The target is recombination protein RecR from Mycoplasmopsis pullorum, a member of a bacterial DNA repair family. Its binding site consists of two helical stretches and neighbouring loops, where hydrophobic side chains lie among charged ones.

Target sequence: MDRLEIIEEAIDTVRKIDGVSKKQAERIVDWFLKTDSKDSAKVITMLKKMITDISHCEICGYFTQQTLCQICLDPDRENQLMIIENHNNLEKFENNRFFKGKYFIFPYSLDQEFVSNEEIEQKINKLVEYAKDFDEVILAISPTLAGEITMEILKRVFIKNEINCSQLAIGLPIGSSVDYMDHITLKQALKNRTN

Starting binder, a 79-residue minibinder: VNDREFAKLIRLAEEFLDFAEKLGIDPEDLLKDFLRKALKRGHLNDRLARKIFTRMRRRFGFDMSFDEVREWLEEVRRQ

The two are predicted to dock like this:
């Protein structure tokens, strides 16, 4: 099949998006080729505007069109700080309205090769200075191997700075069936059993 | 765990302990606490935990003997 080089380059570019297969990238590019250019250009224009206009909150790292996000500016937030890994974590808590405090996005895993130790140290120092203003810091980092490493470093840093810190408990979801849980979840639930 | 995953695990532990030293955290204590939690949560088994500890002891110069490492792992298993 004899495609124009610019089409192949577009497919290769779209393929770089996480979770997009070669076939999915081909379908996306085909949609742009078949769709009226005014309509398809609206998609490009809106994505470009989003990238240009959205920045990261200077305190917590969440998305904002201003210097600080709406959560960091909210005076009604409780005096608890939750440490999370990414914007999706934040949105999950916010959409369900479980948590009334503020967030800090700590997206660094020591298994990521593109992040320098100096950058991580600077982020930790910023986190420590911010966390001093809160009654409690809650670690909501995924309990993967890399996440446990991250949490151990943060806990020791918080202890050194006299910051109260806790970690989210691992438990069985309400309404769940033991029959469908993985063995790691069951083992942990048994170990953490309560009265 | 295959060789590729094990190599990543060793690299992770090395970077973890290097970074901990930069922050003034005792790397031996931190590794022991980390391995204890990882064993309890099922992220590692005793064999992998021993391999990681032995490799890091060699790199960072921990004073623990091989017998002390074995005794420590047995104690963690009982908790």
């Amino acid at each position: 099949m004899d495609r124009l080089e610019i089409i192949e380059e577009a497919i290769d570019t779209v393929r770089k998006i996480d979770g997009v297969s070669k076939k999915q990238a081909e379908r996306i590019v085909d949609w742009f080729l078949k769709t009226d250019s005014k309509d398809s250009a609206k998609v490009i224009t809106m994505l470009k505007k989003m990238i240009t206009d959205i920045s990261h909150c200077e305190i917590c790292g969440y998305f904002t069109q201003q210097t600080l996000c709406q959560i960091c500016l909210d005076p009604d937030r409780e005096n608890q700080l939750m440490i999370i890994e990414n914007h999706n974590n934040l949105e999950k808590f916010e959409n369900n309205r479980f948590f009334k405090g503020k967030y800090f996005i700590f997206p660094y895993s020591l298994d990521q090769e593109f992040v320098s130790n100096e950058e991580i140290e600077q982020k930790i120092n910023k986190l420590v200075e911010y966390a001093k203003d809160f009654d409690e810091v809650i670690l909501a980092i995924s309990p993967t191997l890399a996440g446990e490493i991250t949490m151990e470093i943060l806990k020791r840093v918080f202890i050194k700075n006299e910051i109260n810190c806790s970690q989210l408990a691992i438990g069985l979801p309400i309404g769940s069936s033991v029959d469908y849980m993985d063995h790691i979840t069951l083992k942990q639930a048994l170990k953490n059993r309560t009265n | 765990v295959n060789d590729r995953e094990f190599a990543k695990l060793i690299r992770l532990a090395e970077e973890f302990l290097d970074f901990a030293e930069k922050l003034g955290i005792d790397p031996e204590d931190l590794l022991k606490d980390f391995l204890r939690k990882a064993l309890k949560r099922g992220h590692l088994n005793d064999r992998l935990a021993r391999k990681i500890f032995t490799r890091m002891r060699r790199r960072f110069g921990f004073d623990m003997s091989f017998d002390e490492v074995r005794e420590w792992l047995e104690e963690v298993r009982r908790q």

All structures and outcomes described here are computed, and none is measured. Residues numbered above 100 belong to the target, and the rest to the binder. At the start, binder helix 1 sets Leu12, Phe16 and Phe19 against a surface that includes target Leu110, Ile120, Ile149 and Ile153, while helix 2 runs past Glu148, Glu152 and Arg156. Each candidate is made from, and compared with, the baseline, meaning the best design so far.

The first candidate combines L30V and F34M in helix 2, and the prediction is a probable loss in affinity. In the baseline, Leu30 rests against target Glu152 and Arg156, and Phe34 against Leu145, Glu148 and Ile149. The candidate cannot be placed reliably on the target. A shorter side chain and the loss of a rigid ring may loosen the fit, but the two effects cannot be separated.

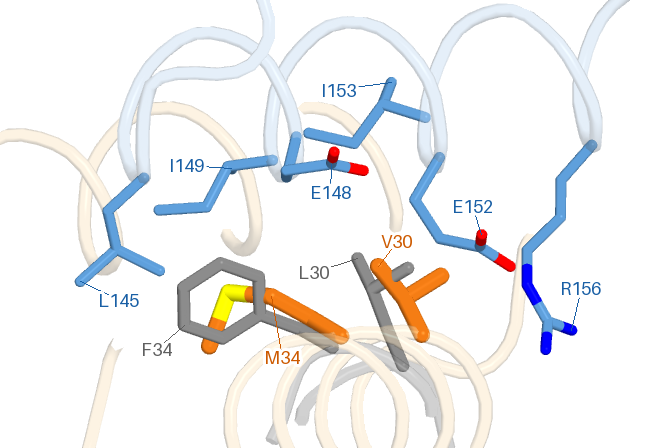
L30V and F34M beside target Leu145, Glu148, Ile149, Glu152 and Arg156, with old side chains gray, new ones orange and target residues blue. These views use one predicted model apiece and draw its polar contacts as dashes; the text counts only contacts that most of the models share.

Pairing L12N with I25R is expected to lower affinity sharply. Leu12 in helix 1 contacts target Leu110 and Ile149, while Ile25, in the loop after that helix, lies against Arg156. No dependable binding arrangement emerges for the mutant. Asparagine brings a polar amide to a hydrophobic patch and arginine brings positive charge near Arg156, so either could be responsible.

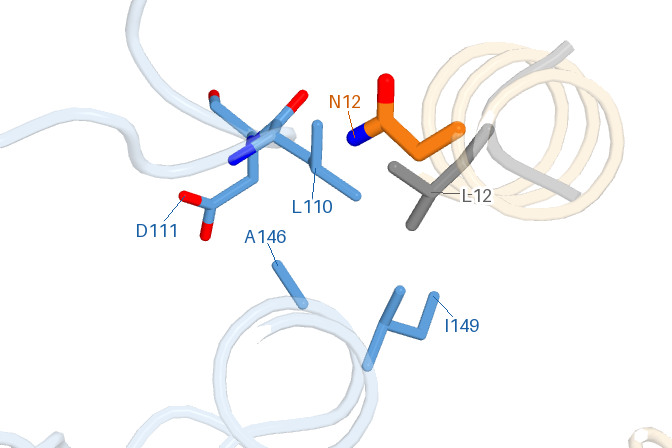
L12N with target Leu110, Asp111, Ala146 and Ile149.

For K22Y with H43I, predicted binding is steady. In helix 1, Tyr22 replaces the lysine's salt bridge to target Glu121 with a hydrogen bond and leans on both Glu121 and Asn117. Loop residue His43 hydrogen-bonds to the Pro143 backbone and touches Thr144 and Leu145, whereas Ile43 makes no lasting contact. Gains and losses may cancel, or neither position may matter much. The starting design remains the baseline.

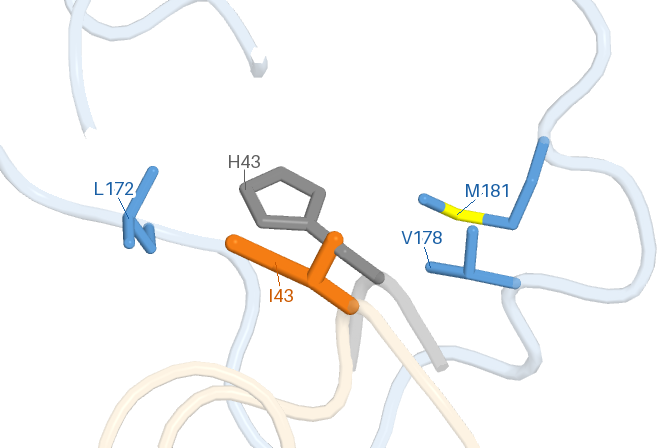
H43I, with the old binder laid onto the new pose, and target Leu172, Val178 and Met181.

After E28S and D33A, both in helix 2, modelled binding improves. Position 28 has no consistent target contact in either form. Asp33 forms a salt bridge with target Arg156 but also sits near the like charge of Glu152; Ala33 only grazes these residues and Ile149. Binder Asp29 now pairs with Arg156, Leu30 shifts from Glu152 and Arg156 onto Ile153, and Phe16 reaches Ala146. Relief of repulsion with a replacement salt bridge is a plausible explanation, although neither mutation is tested alone. Both enter the baseline.

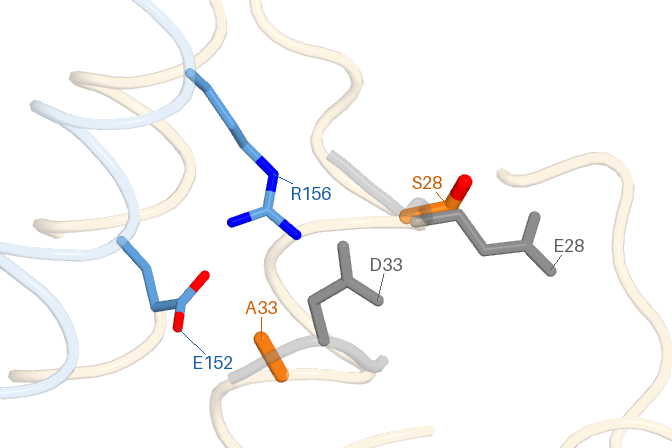
D33A and E28S with target Glu152 and Arg156.

The forecast for L9Y with F34N, in short, is much worse binding. Leu9 in helix 1 only brushes target Leu145 in this baseline, and Phe34 lies on Ile149. The candidate's position on the target is too uncertain to assign new contacts. Exchanging an aromatic ring for a small amide would remove hydrophobic cover from Ile149, though the bulkier Tyr9 may also contribute. Neither mutation is kept.

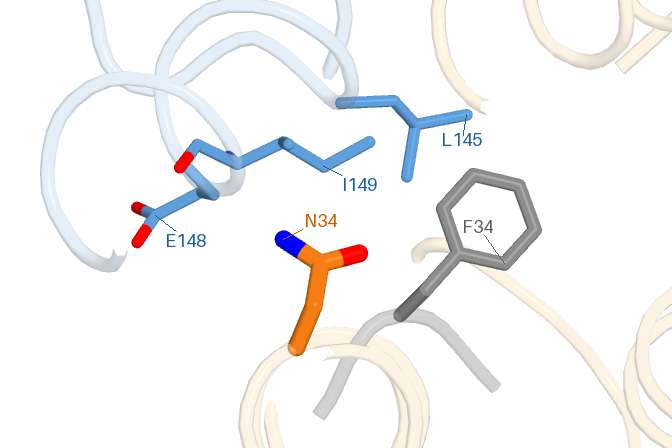
F34N with target Leu145, Glu148 and Ile149.

The L12M candidate is predicted to bind more tightly than the baseline. Leu12 at this stage contacts target Asp111 and Leu145, while Met12 contacts only Leu145. A flexible, unbranched hydrophobic chain may fit this spot more comfortably, but the contacts alone do not explain the gain. L12M is carried forward.

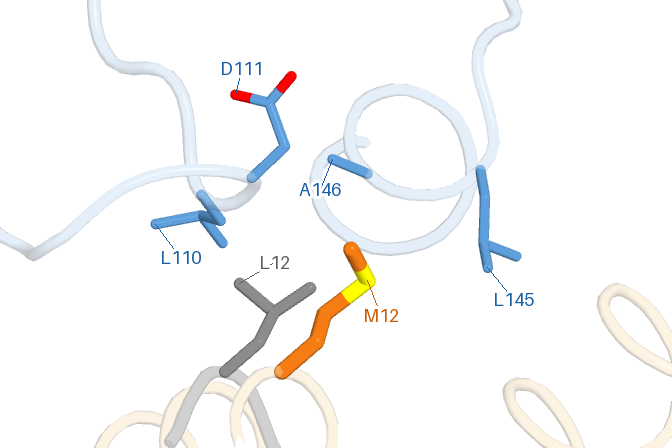
L12M with target Leu110, Asp111, Leu145 and Ala146.

The computed result for E15K is probably no real difference in affinity. Glu15 in helix 1 makes only glancing contact with target Leu110 and Glu113. Lys15 lies against Glu113 and forms a salt bridge with it, and binder Ile25 picks up Val157. The charges are complementary, but such a pair may add little where water competes for both partners. The baseline keeps Glu15.

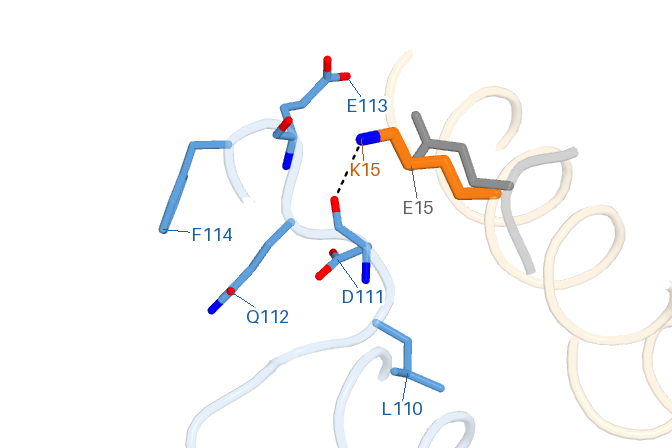
E15K with target residues Leu110 through Phe114.

Introducing E15D and I25Y is expected to reduce affinity greatly. Asp15, like the glutamate before it, hardly reaches the target. Ile25 contacts target Ile153 and Arg156, whereas Tyr25 contacts Arg156 and Val157. Binder Leu30 also moves from Ile153 to Arg156 and Phe16 loses Ala146, although Phe19 gains Ile153. The large ring may disturb the fit around Ile153, but aspartate, which favors helices less than glutamate does, could share the blame. The candidate is set aside.

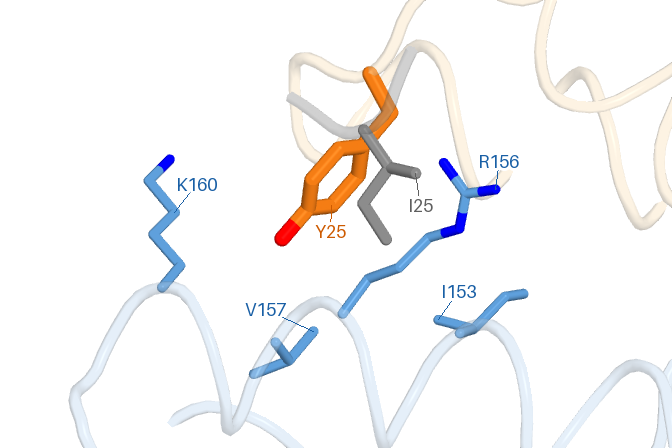
I25Y with target Ile153, Arg156, Val157 and Lys160.

For K37H in helix 2, predicted affinity is higher. Lys37 lies against target Glu148, Ile149 and Glu152 and forms salt bridges with both glutamates. His37 keeps the same neighbours but trades the salt bridges for a hydrogen bond to Glu152. The compact ring may suit this partly hydrophobic surface better than a long charged chain, with less flexibility to lose on binding. K37H joins the baseline.

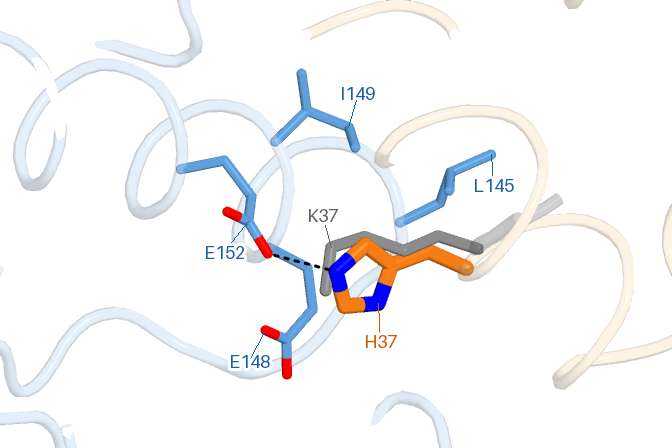
K37H with target Leu145, Glu148, Ile149 and Glu152.

After L30N, modelled binding deteriorates severely. Leu30 sits on target Ile149 and Ile153, whereas Asn30 only skims Ile153 and Arg156. Nearby, binder Ile25 loses Ile153 and Leu23 loses Glu121. This single mutation shows that position 30 matters in its own right, probably because a polar amide cannot replace leucine against the isoleucines and the surrounding interface loosens. Leu30 stays.

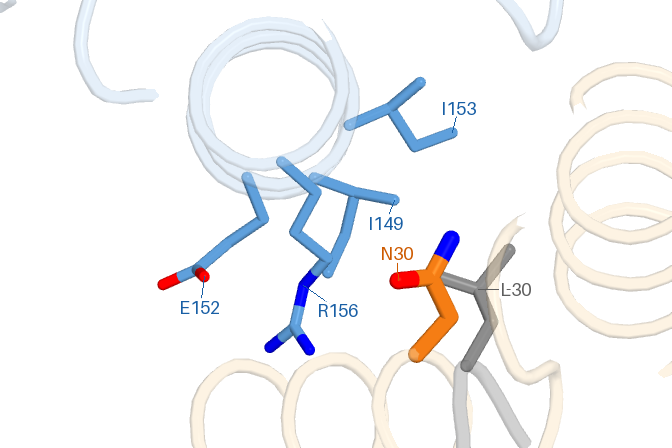
L30N with target Ile149, Glu152, Ile153 and Arg156.

In brief, E15K with K22R is predicted to bring little change in binding. Both original helix 1 residues have only marginal target contacts in this baseline. Lys15 settles against target Asp111 and Glu113, with a hydrogen bond to the backbone of the former and a salt bridge to the latter. Arg22 lies along Asn117 and Glu121 and pairs with the glutamate. The cost of desolvating and ordering these long side chains may offset their new interactions. The baseline is unchanged.

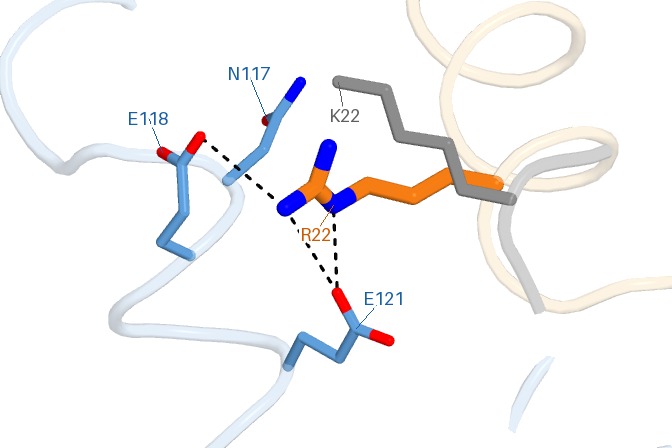
K22R with target Asn117, Glu118 and Glu121.

E15K alone, now in the presence of His37, is expected to bind about as well as the baseline. Glu15 grazes target Asp111 and Glu113, while Lys15 this time hydrogen-bonds to the Gln112 backbone. The lysine's partners vary between candidates, which suggests that it has no strongly preferred place on this target loop. It is again not adopted.

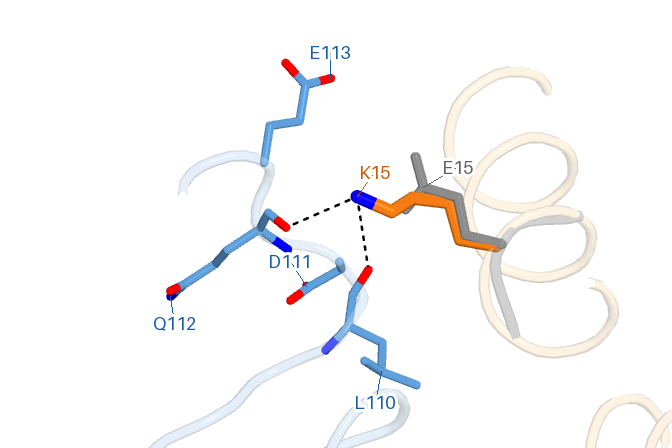
E15K with target Leu110, Asp111, Gln112 and Glu113.

The prediction for F16S in helix 1 is probably no real difference in affinity. Phe16 contacts target Leu110, Asp111, Ala146, Ile149 and Ile153, whereas Ser16 retains only faint contact with Leu110 and the isoleucines. Binder Met12 gains Ala146, but Phe19 loses Leu110 and Leu30 loses Ile149. The methionine may compensate in part, yet the contacts do not explain why so large a loss of packing is tolerated. The baseline retains Phe16.

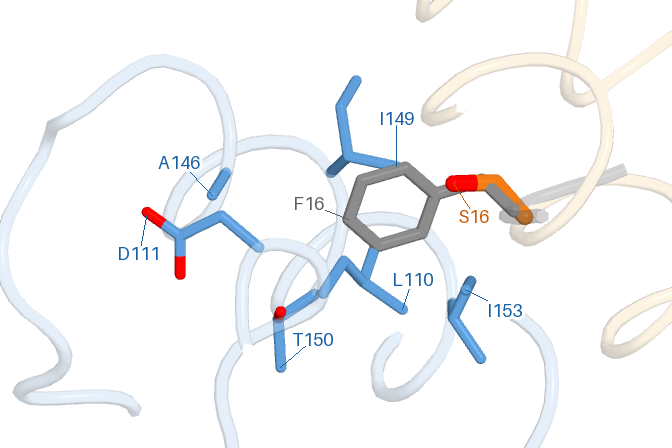
F16S with target Leu110, Asp111, Ala146, Ile149 and Ile153.

Together, G24S and R36Y are expected to leave affinity intact. In the loop, Gly24 scarcely meets target Lys160, while Ser24 hydrogen-bonds to it through the binder backbone. In helix 2, Arg36 forms a salt bridge with Glu152, and Tyr36 has no persistent target contact. The changes may balance, or both may be minor. Neither is carried forward.

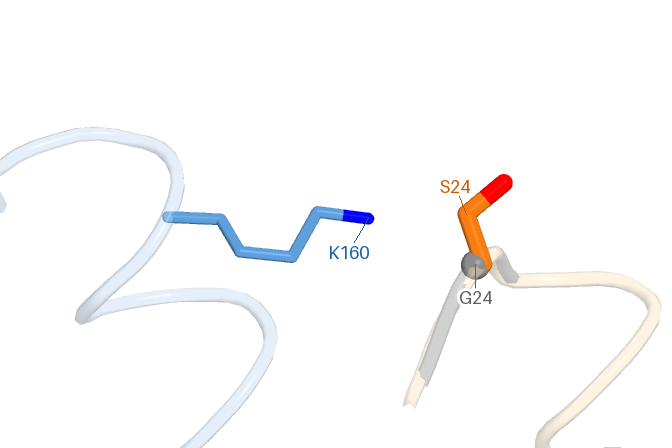
G24S with target Lys160.

For L30R with F34Y, predicted affinity is far lower. In the baseline, Leu30 covers target Ile149 and Ile153, and Phe34 adjoins Ile149. The candidate yields no trustworthy bound structure. A charge and an added hydroxyl would both be costly to bury against this nonpolar surface, although their separate effects are unknown. The baseline stands.

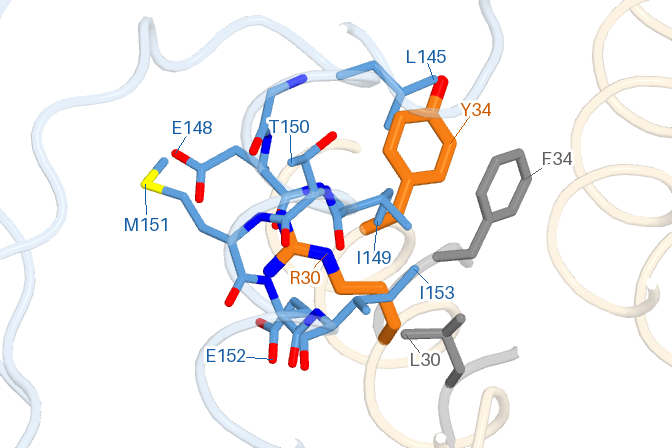
L30R and F34Y, with the candidate laid onto the earlier design's pose, and target residues including Leu145, Ile149, Glu152 and Ile153.

The best design overall carries L12M, E28S, D33A and K37H. It is predicted to bind far better than the starting design, and its interface is modelled with confidence.

Final sequence: VNDREFAKLIRMAEEFLDFAEKLGIDPSDLLKAFLRHALKRGHLNDRLARKIFTRMRRRFGFDMSFDEVREWLEEVRRQ

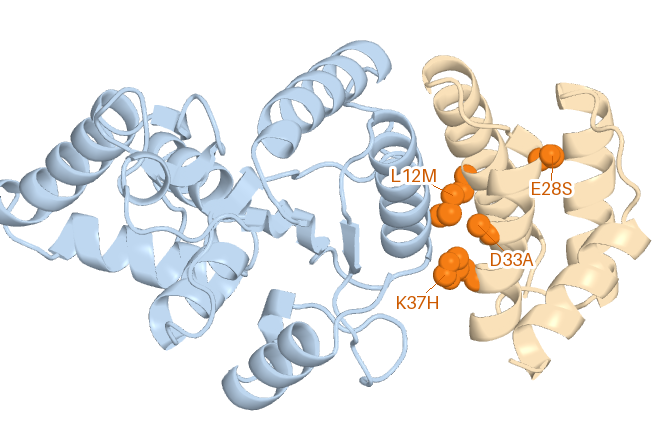
The whole final complex, with the target pale blue, the binder pale orange and the side chains of L12M, E28S, D33A and K37H as orange spheres.

The predictions favor a binder that covers target Ile149 and Ile153 with hydrophobic side chains. The clearest case is leucine at binder position 30. Phe34 and Ile25 also appear worth keeping, though they are changed only alongside other residues. Methionine is preferred to leucine at position 12, against target Leu145. Phe19, Leu23 and Arg41 extend the modelled interface but are untested, and Phe16 tolerates serine despite its broad contacts.

Along the charged border, the predictions favor histidine over lysine at position 37, facing target Glu148 and Glu152. They also favor small, neutral Ala33 together with Ser28, leaving Asp29 to pair with target Arg156. Extra salt bridges from positions 15 and 22 bring no clear predicted gain. The main thing to avoid is a polar replacement for Leu30. With less certainty, the predictions also argue against shortening Leu30, placing polar side chains at positions 12 and 34, putting bulky or positive ones at position 25, and leaving an acidic residue beside target Glu152.